# Mutating a nanobody against a DUF1150 protein

The target is a DUF1150 domain-containing protein from Pseudomonadota, and the sequence here may be just one domain of it. Its site is a β-strand flanked by helices and loops, with a largely hydrophobic surface. The binder is a 120-residue nanobody, and numbering is sequential along each chain rather than by an antibody scheme.

Target sequence: MLNDENTPRFDAEPIVYIRHLGADEVQDLVPANALEGIGRPEDLFIVSSADGQQLAIVEGRDAAFAAARLHDLTPVSVH

Starting nanobody: EVQLVESGGGLVQPGGSLRLSCAASGFTSGIYAMAWFRQAPGKEREFVAESRRGGGTDYGASVVGRFTMSRDDSKNTVYLQMNSLRAEDTAVYYCAARLSIIPIAEYDYWGQGTLVTVSS

The predicted pose of the binder on its target:
């Protein structure tokens, strides 16, 4: 399988990691005004780049995956 | 998937009022925020208003005090009440939706737009 001649498109659709936020993390990572109207703060997920940069926080696992795919990212679950 | 359909655009006199609607369908339980943008010919798209779950609402500086965004959760619909309209409010108005609390990009879904013309 030849990988050396692949176009930059592999680089343009990076893998992102989706994991559940623990209760302490929610308080630390989510601004208080963004918590308004969150129905299930125990159901928050963070979308992170491969180098650990926080890209998004989303309520609901399905919504987190959908958001990543809508922006041409490849989501993978981690714990 | 989410689909957004705007309606209520039309021709209105300066000083008049108009109410826009945006109905969401599909995976609406995942929507955290809905917003209105507008784009006049030859200009960049301009933020108008955003409503988030929990009731937080922000307005663009050019419309604050004149426009009010509201929603009807039973219909998955947001509204933009536009009062004291001016010629510079003429634009195509777009509805947008965001799944993220803290977003990858500004918005995930966009409607096709509804034209508002403010003219004597």
């Amino acid at each position: 399988m030849l990988n050396d001649e692949n176009t930059p498109r592999f680089d343009a659709e990076p893998i992102v990691y989706i994991r559940h936020l623990g209760a302490d993390e929610v308080q630390d990572l989510v601004p208080a005004n963004a918590l308004e109207g969150i129905g299930r703060p125990e159901d928050l997920f963070i979308v992170s780049s491969a180098d650990g940069q926080q890209l998004a926080i989303v309520e609901g696992r399905d919504a987190a995956f959908a958001a990543a795919r809508l922006h041409d990212l490849t989501p993978v679950s981690v714990h | 998937e989410v689909q957004l359909v705007e309606s209520g655009g039309g021709l209105v006199q300066p000083g008049g009022s108009l109410r826009l609607s945006c109905a969401a369908s599909g995976f609406t339980s995942g929507i955290y925020a809905m917003a209105w943008f507008r784009q006049a010919p030859g200009k960049e798209r301009e933020f108008v208003a955003e409503s988030r779950r929990g009731g937080g609402t922000d307005y663009g500086a050019s419309v604050v005090g004149r426009f009010t965004m509201s929603r009807d959760d039973s219909k998955n619909t947001v509204y933009l009440q536009m009062n004291s309209l001016r010629a510079e409010d003429t634009a195509v108005y777009y509805c947008a939706a965001r799944l993220s609390i803290i977003p990858i990009a500004e918005y995930d879904y966009w409607g096709q737009g509804t034209l508002v013309t403010v003219s004597s």

Every complex here is modelled, so each outcome is a prediction rather than a measurement.

At the start, the binder's CDR3 lies along the target strand, L55 to E59, and reaches the helical face running from A63 to H71. CDR1 touches target A34 and A63, while R53 in CDR2 forms a salt bridge with target E59. Each design is made from the best one so far, called the template, and compared with it.

## CDR1 and CDR3 around the target helices

Per the model, D108->N probably lowers affinity for the target. In the template, binder D108 in CDR3 rests against target L70 and hydrogen-bonds to target H71. With asparagine, the complex cannot be placed reliably. The two side chains are nearly the same shape, which suggests that the negative charge matters beside the histidine. D108 stays.

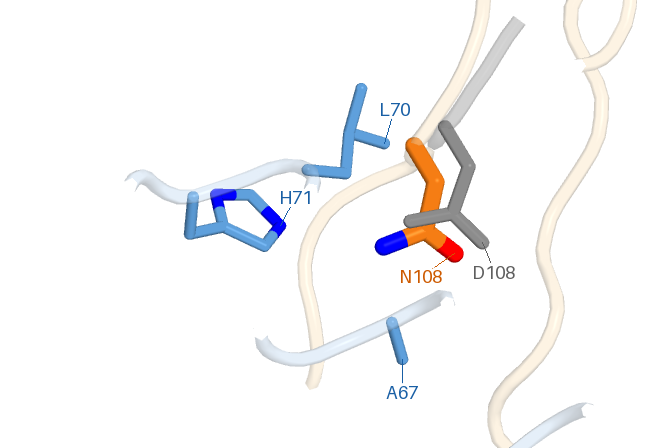
D108->N near target A67, L70 and H71, with the old side chain in gray, the new one in orange and target residues in blue. Dashes in these pictures mark polar contacts in a single prediction; only those that persist from model to model count as bonds in the text.

The predicted effect of Y32->R on binding, judged against the template, is a reduction. Binder Y32 in CDR1 hydrogen-bonds to the backbone of target A34, whereas the arginine design has no dependable pose. A flexible, charged chain may be a poor substitute for a ring that holds its hydroxyl in place.

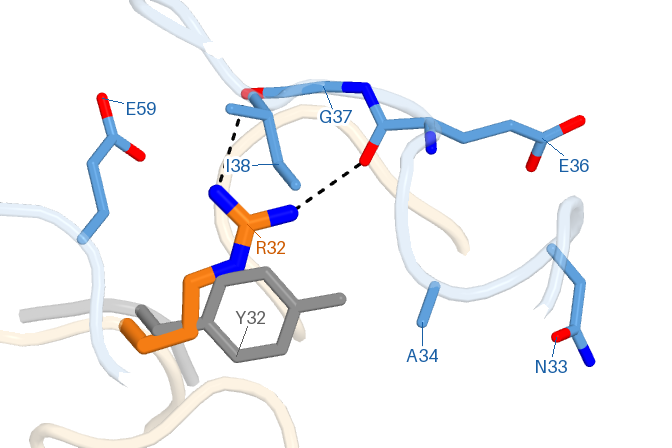
Y32->R beside target A34, E36, G37, I38 and E59.

Basically, P103->M pushes predicted binding nowhere. Binder P103 in CDR3 only grazes target L55 and A56, and methionine finds no lasting partner. Binder Y32 gains packing on target I38, while binder I104 loses target A56, H71 and L73. These shifts bring no net benefit, and proline stays.

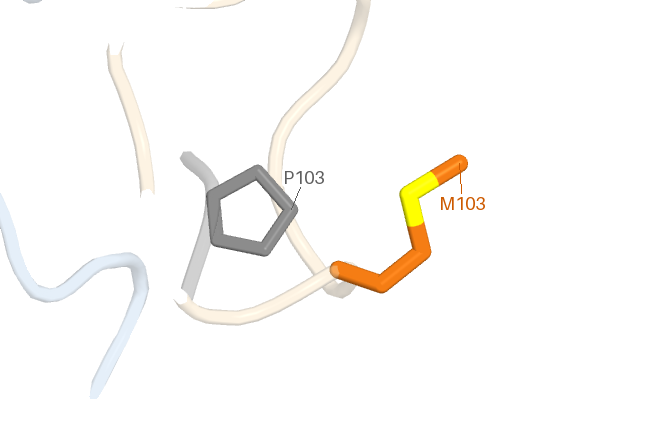
P103->M with the old binder laid onto the new pose and no target residue close enough to draw.

Should F27->R be made, recognition of the target is expected to continue about unaltered. Binder F27 in CDR1 lies against target A63, and arginine makes no consistent contact. Binder L99, I104 and A105 also lose their packing on target A63, L73 and H71, respectively. The ring seems dispensable, but the template is unchanged.

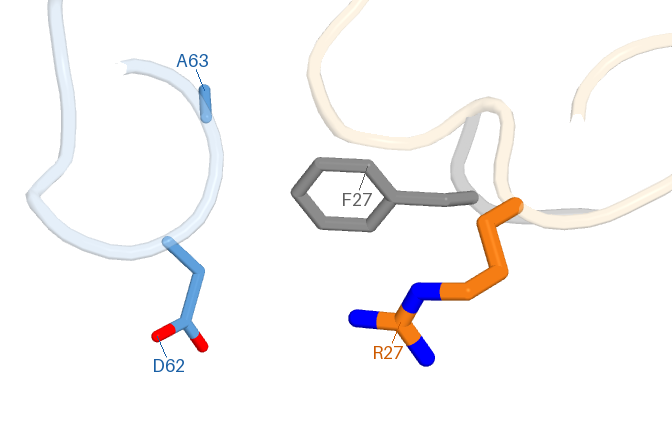
F27->R beside target D62 and A63.

## The hydrophobic patch around target I38 and I57

According to the model, I101->W probably lowers affinity. Binder I101 in CDR3 nestles against target A34, I38 and I57, and its backbone hydrogen-bonds to that of I57. The tryptophan design yields no trustworthy pose. A likely reading is that the indole is too bulky to fit while the two backbones stay paired.

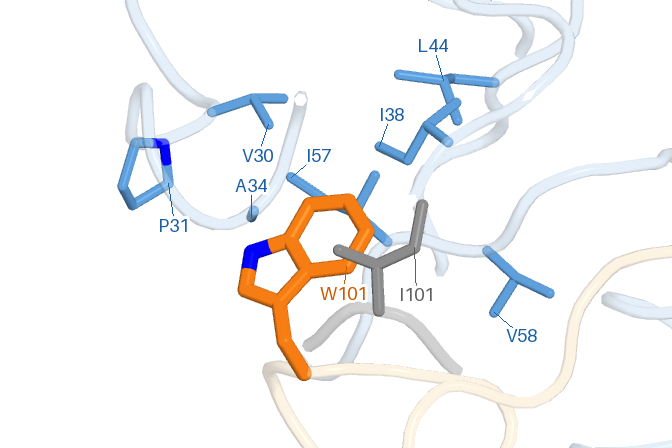
I101->W among target V30, A34, I38, L44 and I57.

Judged against the template, the modelled effect of L99->V with I101->K is a reduction in binding. In the template's CDR3, L99 covers target A63, A66 and A67, and I101 occupies the hydrophobic patch. The double mutant's placement is uncertain. Burying a lysine charge could be costly, and valine may fall short of the helix, but this design cannot separate the two effects.

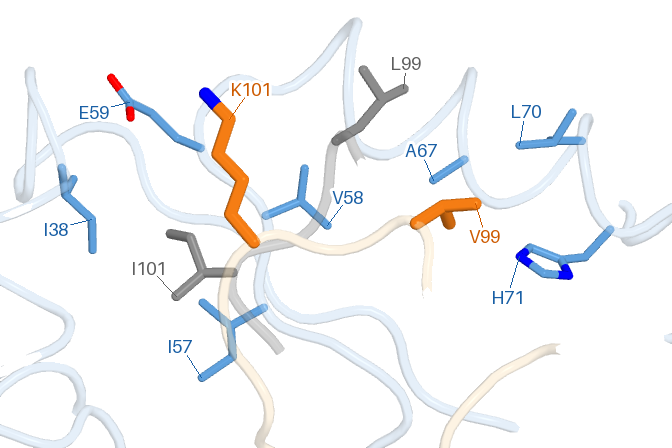
L99->V and I101->K with target I38, I57, E59, A67 and L70.

In short, Y32->T pushes computed binding downward. No reliable pose emerges, and threonine's hydroxyl probably sits too near its own main chain to reach the backbone of target A34. Together with the arginine result, this suggests that binder position 32 benefits from tyrosine's combination of reach and rigidity.

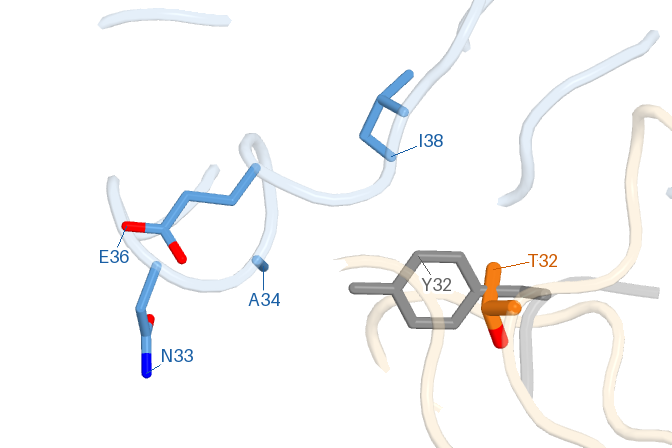
Y32->T near target N33, A34, E36 and I38.

Should I101->G be made, recognition is predicted to deteriorate. Glycine removes the binder side chain that meets target A34, I38 and I57, and the model no longer settles on a pose. Glycine can still form backbone hydrogen bonds, so the pairing presumably needs support from hydrophobic packing or a stiffer main chain. The starting nanobody remains the template.

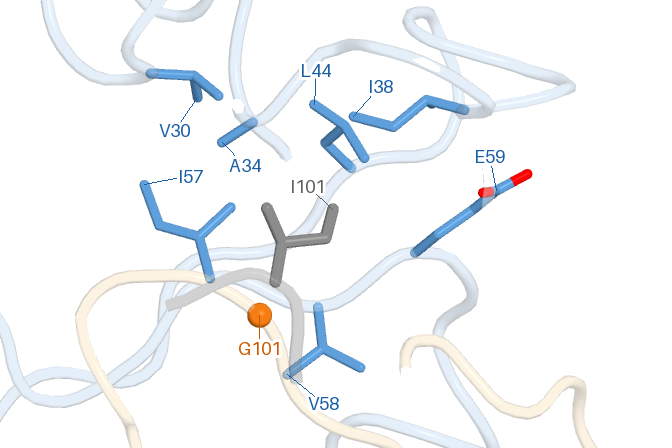
I101->G laid onto the earlier design's pose, among target V30, A34, I38, L44 and I57.

## The end of CDR3 beside target L70 and H71

Per the model, Y107->E probably does not alter affinity. Binder residue 107 only brushes target H71, whether as tyrosine or as glutamate, and elsewhere binder L99 loses target A63. Tolerance of such different chemistry suggests a position at the rim of the interface. Tyrosine stays.

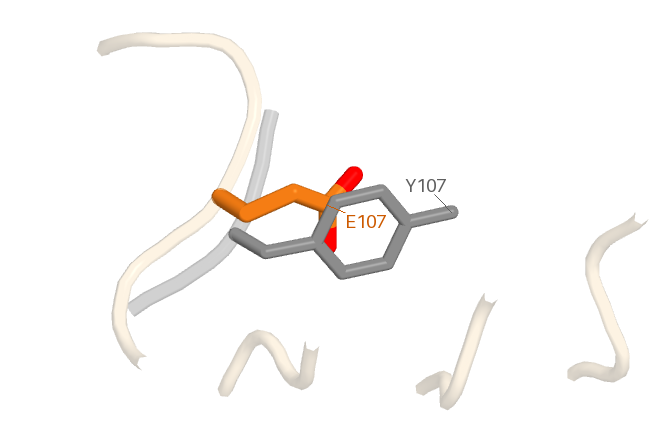
Y107->E, with no target residue near enough to draw.

The predicted effect of Y109->M on binding, relative to the template, is an improvement. Binder Y109 packs against target L70, whereas methionine only skims it, and binder A105 loses its contact with target H71. The contacts do not explain the gain. This design becomes the template.

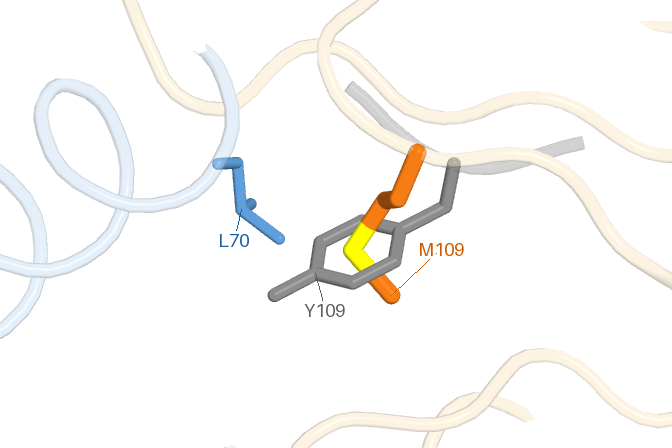
Y109->M beside target L70.

## The target strand and the neighbouring helix

Essentially, I102->W leaves modelled binding where it is. Like isoleucine, tryptophan at this CDR3 position packs against target I57 and hydrogen-bonds to it backbone to backbone, and it also reaches target P31. Among other shifts, binder F27 gains target D62 and binder I101 gains target L44, while binder I104 loses target A56 and H71. There appears to be more room here than at position 101, but no reward for filling it. The mutation is not kept.

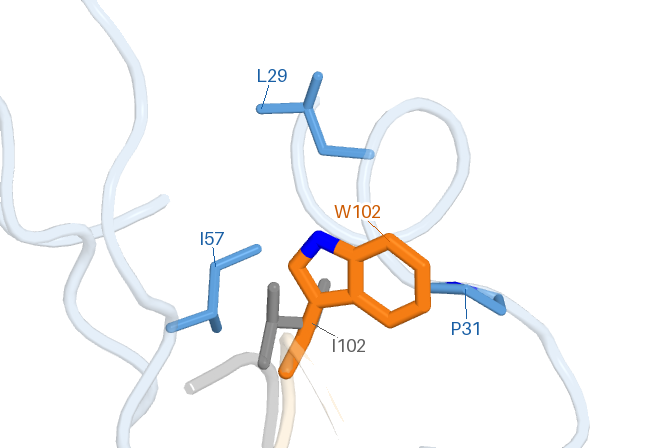
I102->W with target L29, P31 and I57.

Should I104->T be made, recognition is expected to improve. Binder I104 in CDR3 contacts target L55, A56, H71 and L73, yet threonine holds no steady contact. Instead, binder S100 now meets target A56 and hydrogen-bonds to the backbone of target I57, and binder Y32 gains target I38. Binder I102 gives up its backbone bond to I57, and binder D108 its packing on target L70. The smaller, more polar residue may let the loop settle differently along the strand. T104 joins M109 in the template.

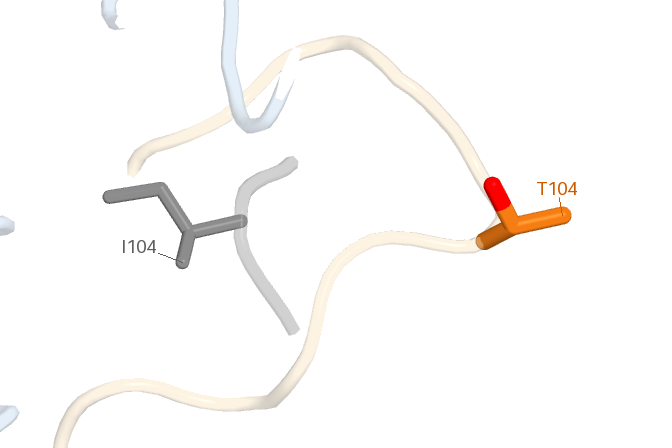
I104->T with the old binder laid onto the new pose and no target residue within drawing range.

By the model's estimate, F27->Q probably leaves affinity unchanged. In this template, binder F27 touches target A63 and A66. Glutamine holds on to neither, while binder A105 picks up target A56. As with arginine, losing the ring appears to cost little. F27 is retained.

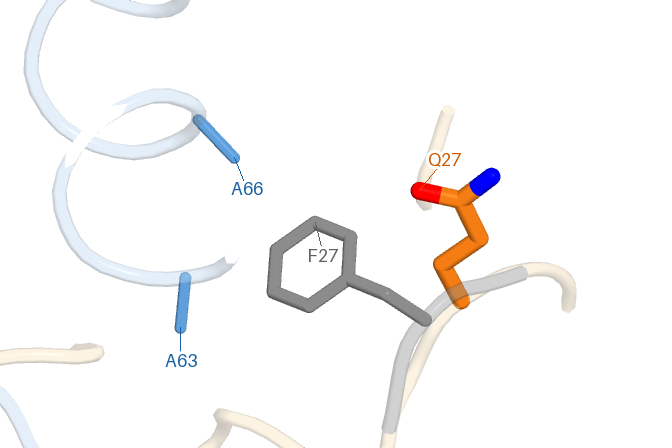
F27->Q near target A63 and A66.

The computed effect of S100->L on binding, judged against the template, is a large reduction. Binder S100 sits against target A56 and hydrogen-bonds to the backbone of target I57. With leucine, no credible pose is found. Leucine has no hydroxyl and is considerably larger, so it may both remove a polar contact and force CDR3 off the strand.

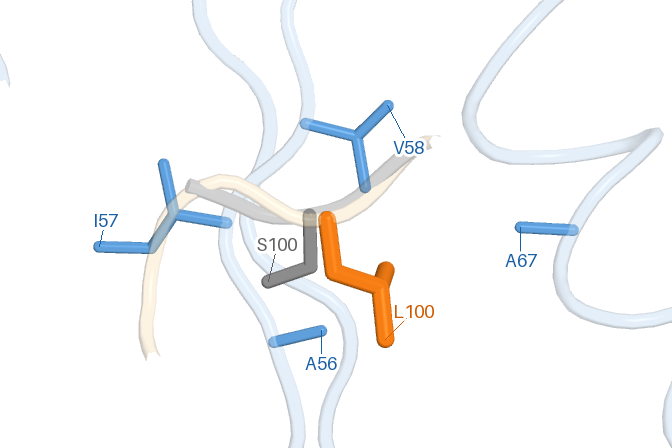
S100->L with target A56, I57, V58 and A67.

Basically, D108->Y pushes predicted binding sharply downward. The hydrogen bond from binder D108 to target H71 gives way to a glancing touch. Binder Y107 gains packing on target L55 and H71, and binder I102 loses target A56. The added packing apparently cannot replace the carboxylate's interaction with the histidine.

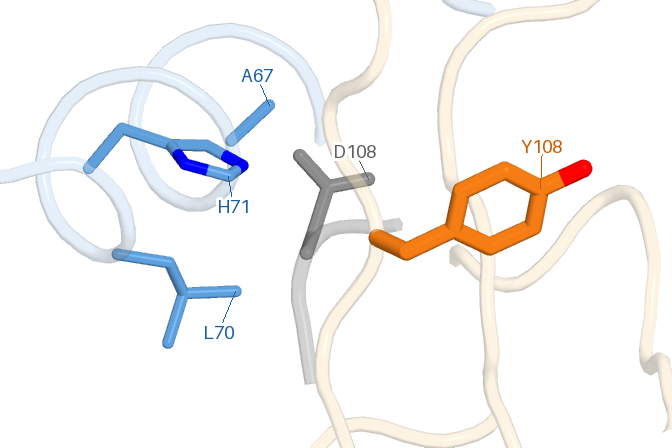
D108->Y beside target A67, L70 and H71.

With I102->V, recognition of the target is predicted to improve. Binder I102 contacts target A56 and I57. Valine keeps I57, and binder T104 takes up the contact with A56. Trimming one carbon may let the loop fit more closely while preserving a β-branched shape suited to an extended backbone. V102 enters the template.

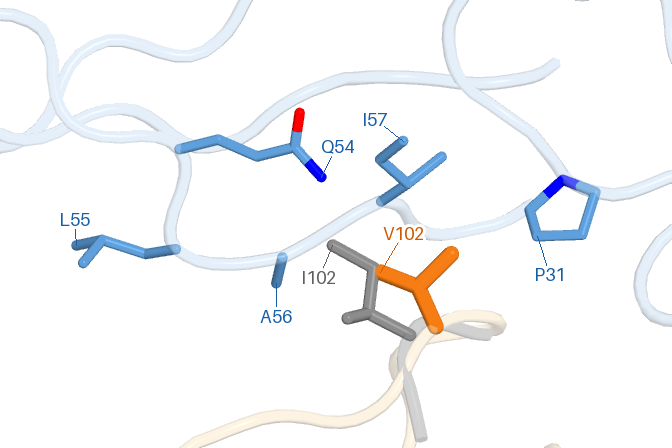
I102->V with target P31, Q54, L55, A56 and I57.

Per the model, D108->A probably lowers affinity a great deal. Alanine's methyl group cannot make the hydrogen bond to target H71, and the binder's placement becomes uncertain. An amide, an aromatic ring and a small nonpolar group all fare worse than aspartate here, which points to a need for the carboxylate itself.

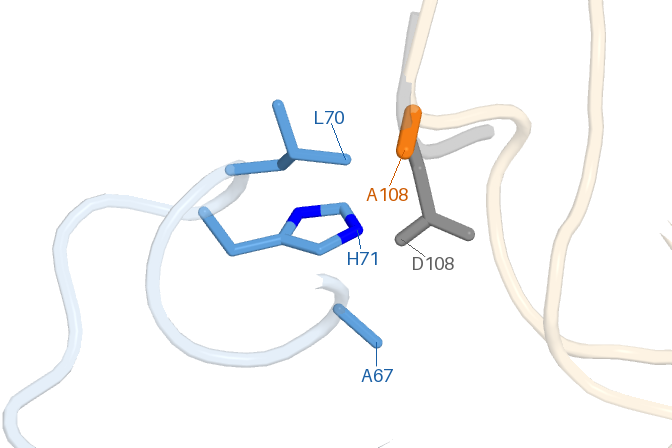
D108->A near target A67, L70 and H71.

Against the template, the predicted effect of G30->M with I101->V on binding is an improvement. In the binder's CDR1, G30 hardly reaches target A63, whereas methionine lies across A63 and A66. Binder V101 keeps target I38, I57 and the backbone bond, but drops the contacts that I101 makes in this template with target V30 and L44. Binder F27 loses target A63, and binder Y32 loses target I38.

Methionine plausibly gives the alanine-rich helix a hydrophobic cover, while valine remains large enough for the patch. Neither mutation is tested alone, so the credit belongs to the pair, and both are carried forward.

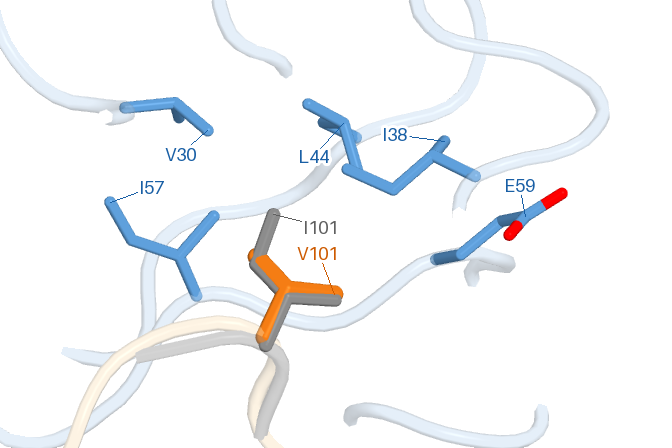
I101->V among target V30, I38, L44, I57 and E59.

Put simply, S100->G with V102->A pushes modelled binding far downward. Binder G100 loses serine's packing on target A56 and its bond to the I57 backbone, and only grazes I57 and V58. Binder A102 trades valine's packing on target I57 for a backbone hydrogen bond, and binder P103 replaces T104 against target A56. The leucine result makes the loss of serine a reasonable suspect, but alanine may contribute too. Neither mutation is kept.

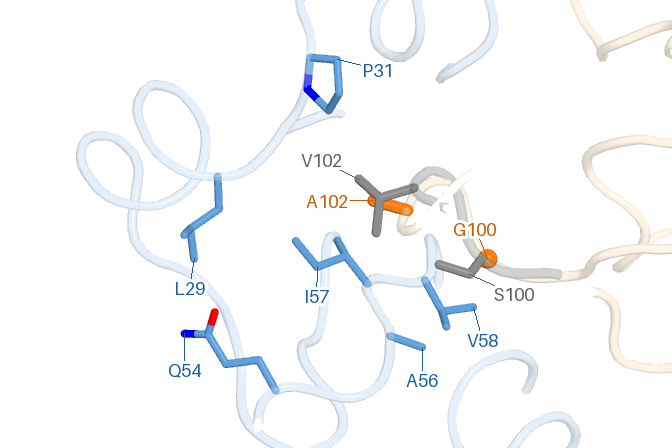
S100->G and V102->A with target P31, Q54, A56, I57 and V58.

## The whole interface

The best design carries G30->M, I101->V, I102->V, I104->T and Y109->M. It is predicted to bind far better than the starting nanobody, and its interface is modelled with confidence.

Final nanobody: EVQLVESGGGLVQPGGSLRLSCAASGFTSMIYAMAWFRQAPGKEREFVAESRRGGGTDYGASVVGRFTMSRDDSKNTVYLQMNSLRAEDTAVYYCAARLSVVPTAEYDMWGQGTLVTVSS

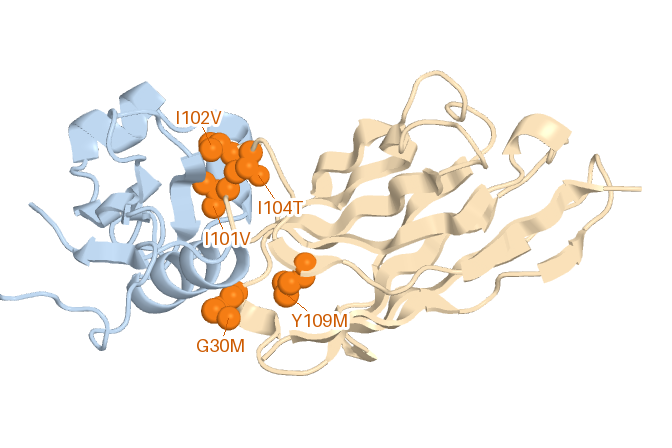
The whole final complex, with the target in pale blue, the binder in pale orange and side chains that differ from the start as orange spheres.

The predictions favor a CDR3 that meets the target strand with compact side chains. Binder S100 and V101 hydrogen-bond to the backbone of target I57, V101 and V102 pack against that residue, and V101 also reaches target I38. Position 101 suits a branched aliphatic residue such as valine or isoleucine. Valine is preferred at 102, and threonine beats isoleucine at 104, where it ends up against target A56.

Around the strand, the predictions favor aspartate at binder 108 for target H71 and tyrosine at 32 for the backbone of target A34. Binder M30, L99 and M109 cover target A63, A66, A67 and L70 with nonpolar side chains, although M30 is supported only together with V101. Binder R53 keeps its salt bridge to target E59, but no mutation tests its importance.

The changes to avoid are replacing binder D108, Y32 or S100, and putting tryptophan, glycine or possibly a charge at 101. The substitutions tried at 27, 103 and 107 make little predicted difference. Added bulk in CDR3 brings no modelled gain, and the favored design combines well-placed hydrogen bonds with modest hydrophobic side chains.